The target is a UspA domain-containing protein from Peptoclostridium: MDKIRKILIPVDGSDSSDILAGYGRFLAEAFPCEIVLLNVQDIDASDRPSMNIGFGIVEAAKLKIGQLTNSKSRISTRVAFGNPAEVILDIAEDENFDFILICTHGLGATKRFLLGSVTNKVITHSTVPVLILR

The binder is a nanobody, numbered straight along its chain, and it starts as: QVQLVESGGGLVQAGGSLRLSCAASGSSGIFIRMGWYRQAPGKQREVVATSSKSGSLVYADSVKGRFTISRDNDKNTVDLQMNNLKPEDTADYYCRANVEIGPGKKKVYWGQGTQVTVSS

Here is the predicted structure of the unmutated complex.
């Protein structure tokens, strides 16, 4: 019996979302998987982000993945509110994700030798395997 | 050891509202995350909304702006206010809790489910 892999893909609306969508599609066509596209709105800022912004980001990423031909794979989208690294880590453990797919850079990335702050915290603290794209 | 009891399901016309409630009984441990999942006929169970003990929230895209989750950490209850209901919301709704029952030991509990039917 083929195991359906659960894959958490945090997206932030940057160019990294295109890279993540491409690899998400590759994985979903290669084997049975459940992909969860997640955007985390940071509630520590002075103004809370609109829920509509987060859903716009995950829907755009889902559109970039496009229609899958592998009938055993599926894609869902979610928005969360909280600290991004903490939410990603918490959800991945709570729901027994098989791995997290994340890019080295997000919004504001400027140089090839820097990790984004969320990615760095996820790598450092994850108990779930992390696949890192450049 | 932990039982989750849902209430508030039923039949409602499209555009209406329902409030689901989930209470934990036999409570021991720390309720890390509580929330609501649903399963429509012929579909996989999916997340609707969850809330962590620290106050983080998760919502599925399909319920954006229509559903609101609230949690009482002292009573270990979680409620789902469902507004502007659509026929697509028809499903069995299940309460789920992730509970730390000892150091480094976590267990997931599910309720029996409550049926929500939205007629057009």
């Amino acid at each position: 019996m083929d195991k359906i892999r659960k894959i958490l893909i945090p997206v932030d609306g940057s160019d990294s979302s295109d890279i993540l969508a491409g690899y998400g599609r590759f994985l979903a066509e290669a084997f049975p998987c459940e992909i969860v596209l997640l955007n985390v709105q940071d509630i520590d800022a002075s103004d809370r982000p609109s829920m509509n912004i987060g859903f716009g980001i995950v829907e755009a990423a889902k559109l970039k993945i496009g229609q899958l031909t592998n009938s055993k794979s599926r894609i869902s989208t979610r928005v969360a509110f909280g600290n991004p690294a903490e939410v990603i880590l918490d959800i991945a453990e709570d729901e027994n994700f098989d791995f997290i797919l994340i890019c080295t850079h997000g919004l504001g990335a400027t140089k090839r030798f820097l990790l984004g702050s969320v990615t760095n915290k996820v790598i450092t603290h994850s108990t779930v395997p992390v696949l890192i794209l450049r | 050891q932990v039982q989750l009891v849902e209430s508030g399901g039923g039949l409602v016309q499209a555009g209406g509202s329902l409030r689901l409630s989930c209470a934990a009984s036999g409570s021991s441990g720390i309720f890390i995350r509580m929330g609501w999942y649903r399963q429509a006929p012929g579909k996989q169970r999916e997340v609707v909304a969850t809330s962590s003990k620290s106050g983080s929230l998760v919502y599925a895209d399909s319920v954006k702006g229509r559903f609101t989750i609230s949690r009482d950490n002292d009573k270990n209850t979680v409620d789902l206010q469902m507004n502007n209901l659509k026929p697509e919301d028809t499903a069995d709704y299940y309460c789920r809790a992730n509970v730390e029952i000892g150091p480094g030991k976590k267990k997931v509990y599910w309720g029996q489910g409550t049926q929500v039917t939205v007629s057009s």

The site has an acidic side, a helix carrying the target's E86, D90, E93 and D94, which the binder approaches with R33, R96, N98 and K106. Nearby, the target's strand from T77 to F81 pairs backbone to backbone with the binder's residues 57, 59 and 61, flanked by the target's hydrophobic M51, F55 and I91.

Every structure here, and every verdict on whether binding rises, falls or holds, is computed rather than measured. Each design is made from the best one so far, which we call the template.

## R33T and E100F

The binder's R33, in CDR1, forms a salt bridge with the target's D90, while E100, in CDR3, has no lasting contact. Would you call R33T with E100F a gain or a loss for binding?

A large predicted loss, with no reliable placement of the binder. Threonine has neither the charge nor the reach to replace the bridge, but the new phenylalanine could also be responsible.

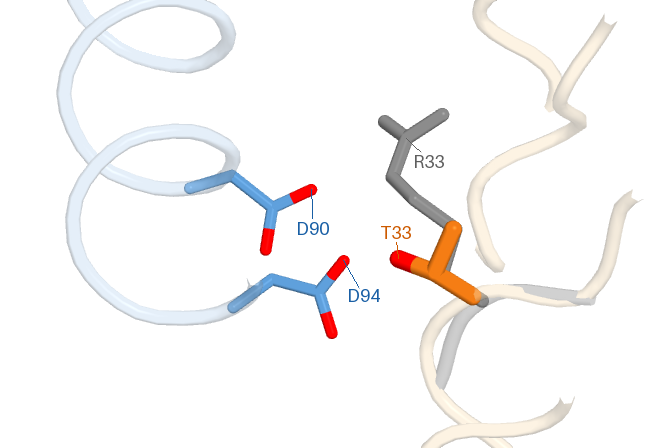
R33T near the target's D90 and D94, overlaid on the template's pose, with the old side chain gray, the new one orange and target residues blue. Only one of the repeated predictions is pictured each time, with dashes for its possible hydrogen bonds; the discussion ignores those that don't recur across predictions.

## S56N and K106N

In CDR2, S56 grazes the target's F81, G82 and V87; in CDR3, K106 makes a salt bridge with the target's E93. What do S56N and K106N do to the strength of the complex?

They weaken it sharply in the prediction, leaving the pose uncertain. One removes a charge pair and the other enlarges a residue close to the target, and we cannot separate their effects.

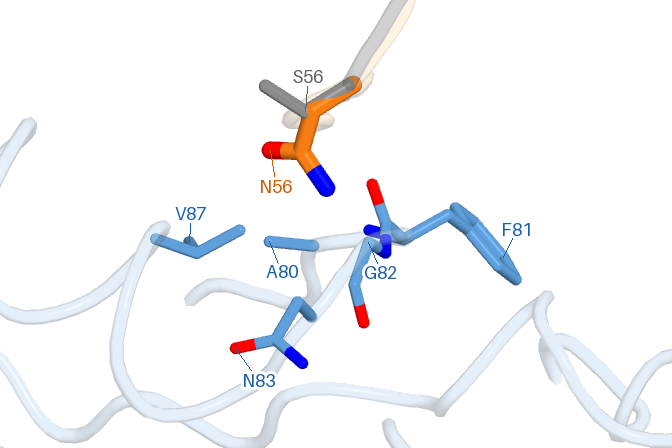
S56N, overlaid on the template's pose, beside the target's F81, G82 and V87.

## L57Q

L57, in CDR2, rests against the target's F81 and shares a backbone hydrogen bond with it. How does L57Q look for binding?

Promising: predicted binding improves, and this becomes the template. Glutamine keeps the backbone bond but gives up the packing, so leucine's contact with the ring seems dispensable. The contacts do not explain the gain itself.

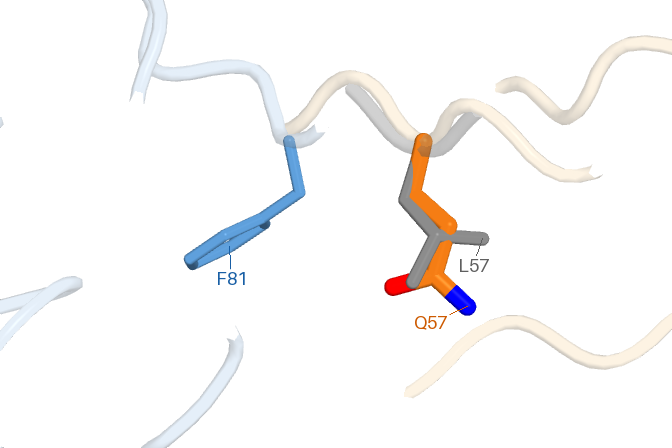
L57Q beside the target's F81.

## R96T

R96, at the base of CDR3, holds the target's D94 twice, by a salt bridge and by a hydrogen bond to its backbone. Do we keep R96T or toss it?

Toss it; modelled binding is far worse, and no dependable pose emerges. With only one mutation, the loss belongs to this position. A short, neutral side chain probably cannot supply either link to D94.

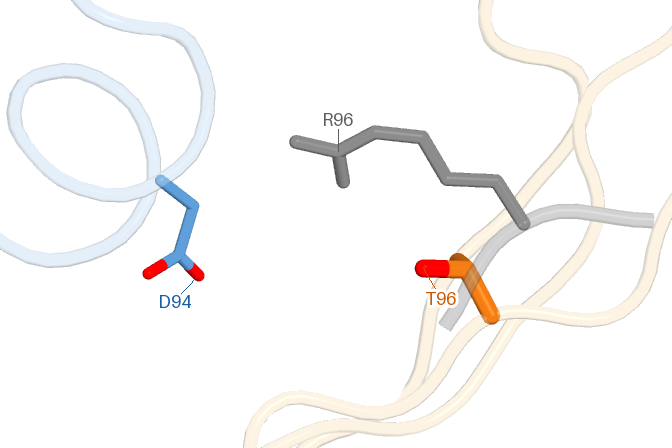
R96T and the target's D94.

## I32K

I32, in CDR1, only brushes the target's D90. True or false: with I32K, the nanobody binds less well than the template?

False; it is predicted to bind better, and K32 joins Q57 in the template. The lysine makes no persistent contact with the target. A positive charge near the acidic helix may help from a distance, but that is an inference.

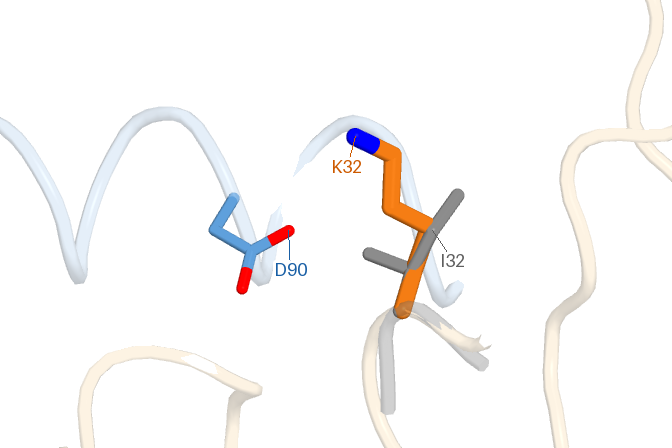
I32K near the target's D90.

## R33Y and Y59V

R33 bridges to the target's D90 and now also leans on D94. Y59, in CDR2, lies against the target's M51 and F81 and bonds to the backbone of V79. Is R33Y with Y59V a gain or a loss, in your view?

Seemingly a heavy loss, as the computed complex has no trustworthy pose. Tyrosine at 33 lacks the charge for D90, and valine at 59 offers much less surface than a ring. Either could be enough.

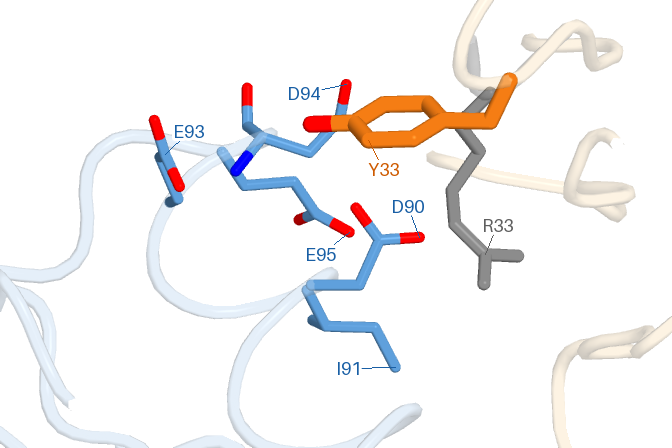
R33Y, overlaid on the template's pose, with the target's D90, I91, E93, D94 and E95.

## G55A

G55, in CDR2, makes glancing contact with the target's I43. What does G55A do to the strength of the complex?

It greatly weakens the modelled complex. Alanine grazes the target's F81 instead, which hardly accounts for so large a drop. Glycine can adopt backbone angles that strain other residues, and this loop may need that freedom.

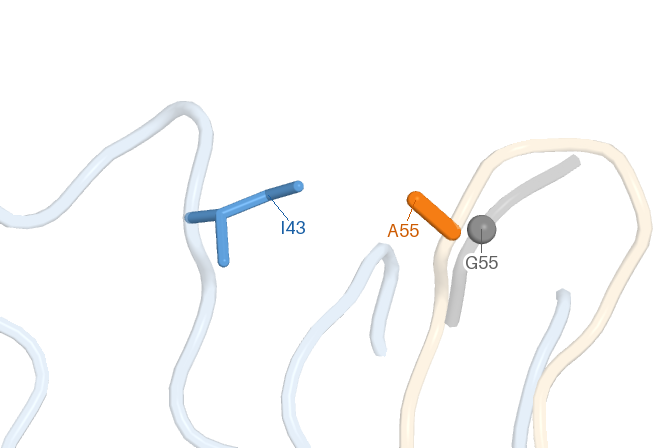
G55A near the target's I43.

## S56I

Next door, S56 lightly touches the target's I43, F81, G82 and V87, a largely nonpolar group. How does S56I look for binding?

Poor; predicted binding deteriorates badly, and the binder's position becomes doubtful. Nonpolar neighbours do not guarantee room for a branched side chain. Crowding is a plausible reason, and would also fit the earlier design containing S56N.

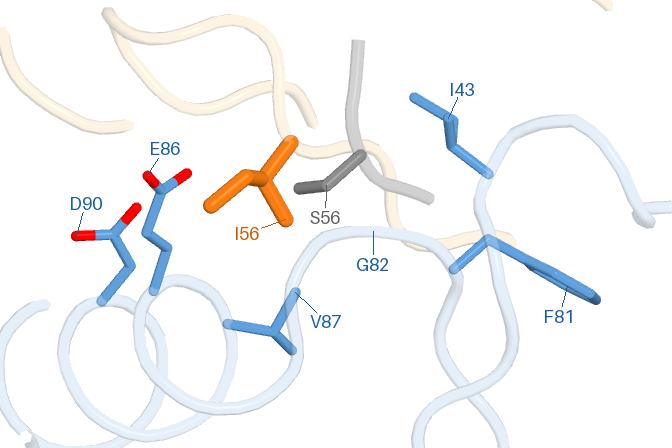
S56I among the target's I43, F81, G82 and V87.

## Q57M and V58L

Q57 holds the backbone bond to the target's F81, and its CDR2 neighbour V58 sits against the target's R78, A80 and I91. Q57M with V58L: keep or toss?

Keep; computed binding improves, and both mutations enter the template alongside K32. M57 retains the backbone bond and restores packing on F81. L58 contacts R78 and I91 but no longer A80, and the binder's R33 now reaches I91 too. A snugger hydrophobic fit may be the reason, though neither mutation can claim the credit alone.

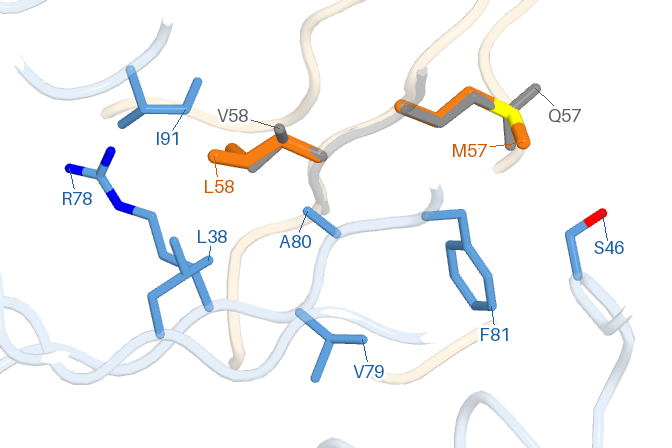
Q57M and V58L with the target's R78, A80, F81 and I91.

## N98L

N98, in CDR3, hydrogen-bonds to the target's D94. True or false: N98L leaves the nanobody binding less well than the template?

True, and by a wide margin in the prediction. Leucine is similar in size and still rests on D94, but its side chain cannot donate a hydrogen bond. Covering a carboxylate with hydrocarbon while removing its partner is probably costly.

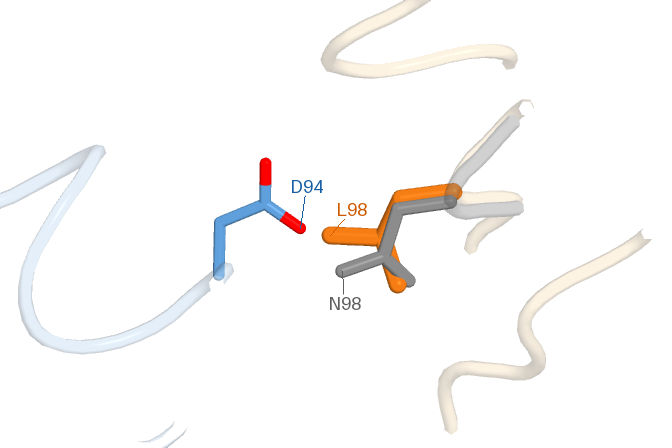
N98L beside the target's D94.

## S54L and Y59H

S54, in CDR2, hydrogen-bonds to the target's E86, and Y59 still lies on the target's M51 and F81 while pairing with V79. Would you expect a gain or a loss from S54L with Y59H?

A steep predicted loss, with no convincing pose. Leucine lacks the hydroxyl for E86, and histidine offers a smaller, more polar ring to a hydrophobic patch. The blame could lie with either or both.

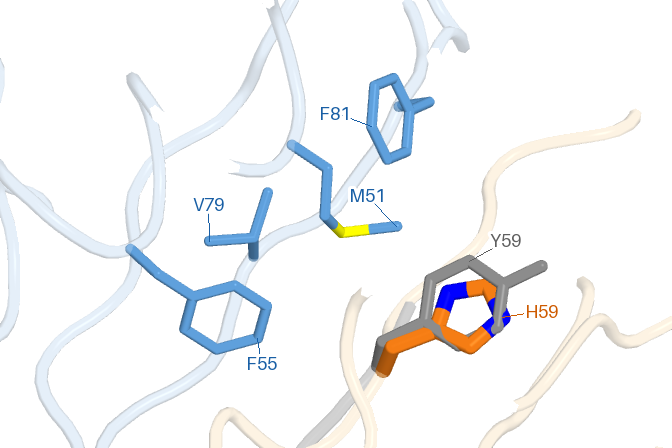
Y59H, overlaid on the template's pose, with the target's M51, F55, V79 and F81.

## L58I

L58 nestles against the target's R78 and I91. What does L58I, which only moves a methyl group, do to the strength of the complex?

It is predicted to weaken it greatly. Isoleucine keeps both contacts and adds the target's A80 and V87, yet the binder's R33 loses its packing on I91 and D94. Touching more residues need not mean fitting better: bulk that branches next to the backbone may sit awkwardly here and disturb its neighbours.

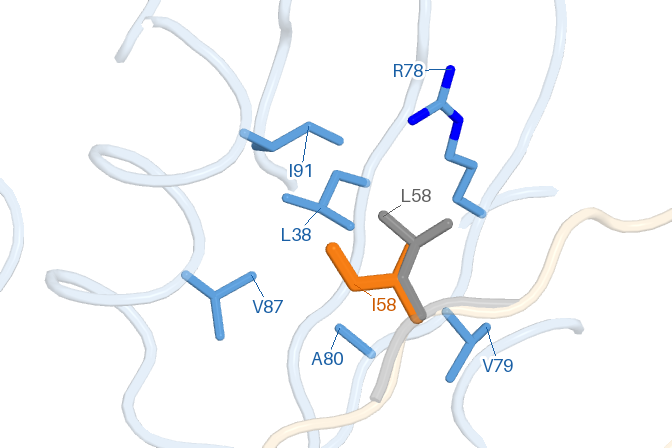
L58I among the target's R78, A80, V87 and I91.

## R96N

We return to R96, with its salt bridge and its hydrogen bond to the backbone of the target's D94. How does R96N look for binding?

Poor, with a large drop in computed binding. Asparagine finds no stable contact, the binder's R33 slips off I91 and D94, and M57 loses its packing on F81. New contacts from the binder's L58, K64 and N98 do not compensate. Like threonine, asparagine is probably too short, and it is uncharged.

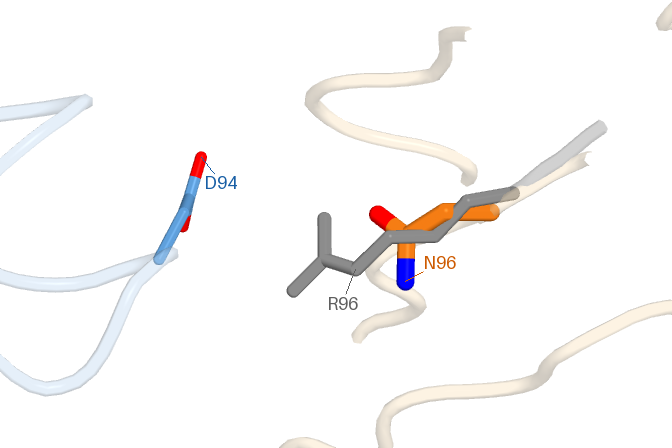
R96N and the target's D94.

## R96Q

Glutamine is one carbon longer than asparagine, and would replace the same double hold on the target's D94. R96Q: keep or toss?

Toss; binding is again expected to be far worse. Q96 makes no sustained contact, and the binder's R33 again loses its packing on I91 and D94, despite the same new contacts from L58, K64 and N98. Together, the neutral replacements suggest that D94 calls for arginine's charge, its reach, or both.

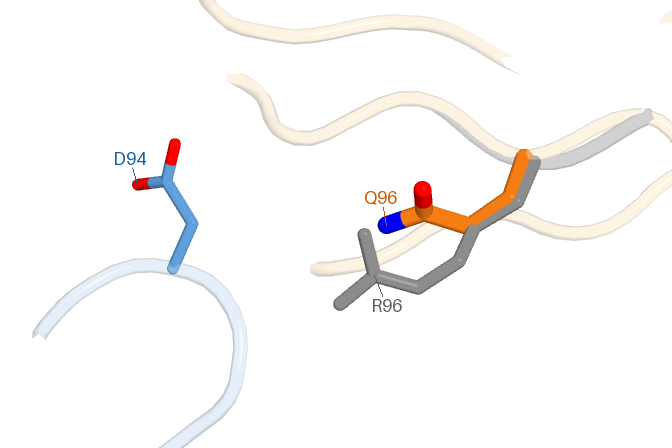
R96Q and the target's D94.

## L58M

The template still has L58 against the target's R78 and I91. True or false: with L58M, the nanobody no longer binds as well?

False; it is predicted to bind about as well, and the template stays as it is. Methionine keeps both contacts and adds A80, while the binder's R33 loses I91. Leucine and methionine are both unbranched next to the backbone, unlike valine and isoleucine, which may be why they suit this spot.

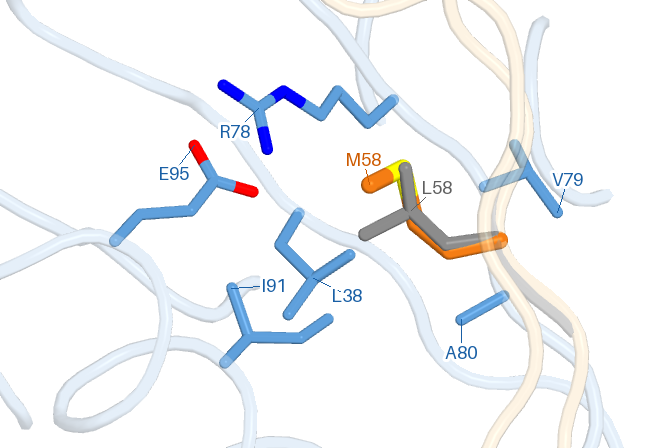
L58M among the target's R78, A80 and I91.

## What the target asks of a binder

The best design carries I32K, L57M and V58L. Its modelled interface is confident, and its predicted binding is far better than at the start: QVQLVESGGGLVQAGGSLRLSCAASGSSGIFKRMGWYRQAPGKQREVVATSSKSGSMLYADSVKGRFTISRDNDKNTVDLQMNNLKPEDTADYYCRANVEIGPGKKKVYWGQGTQVTVSS

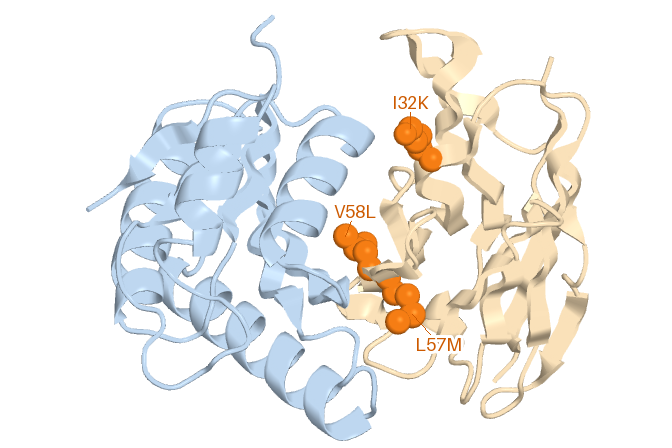
The whole final complex, with the target pale blue, the binder pale orange and the side chains that differ from the start as orange spheres.

Facing the acidic helix, the predictions favor positive charges and hydrogen-bond donors. The clearest cases are the binder's R96 and N98, both on the target's D94, and lysine is preferred to isoleucine at 32. R33 on D90, K106 on E93 and S54 on E86 also look worth keeping, though each was changed only alongside another mutation.

Along the target's strand, they favor preserving the backbone pairing through the binder's 57, 59 and 61. Position 57 accepts glutamine or methionine, while 58 does best with leucine or methionine against the target's R78 and I91. Y59 on the target's M51 and F81 is the safest choice, although it too was never changed alone.

The predictions argue against a shorter, neutral residue at 96, a hydrophobic one at 98, isoleucine at 58, and added bulk at the binder's G55 and S56.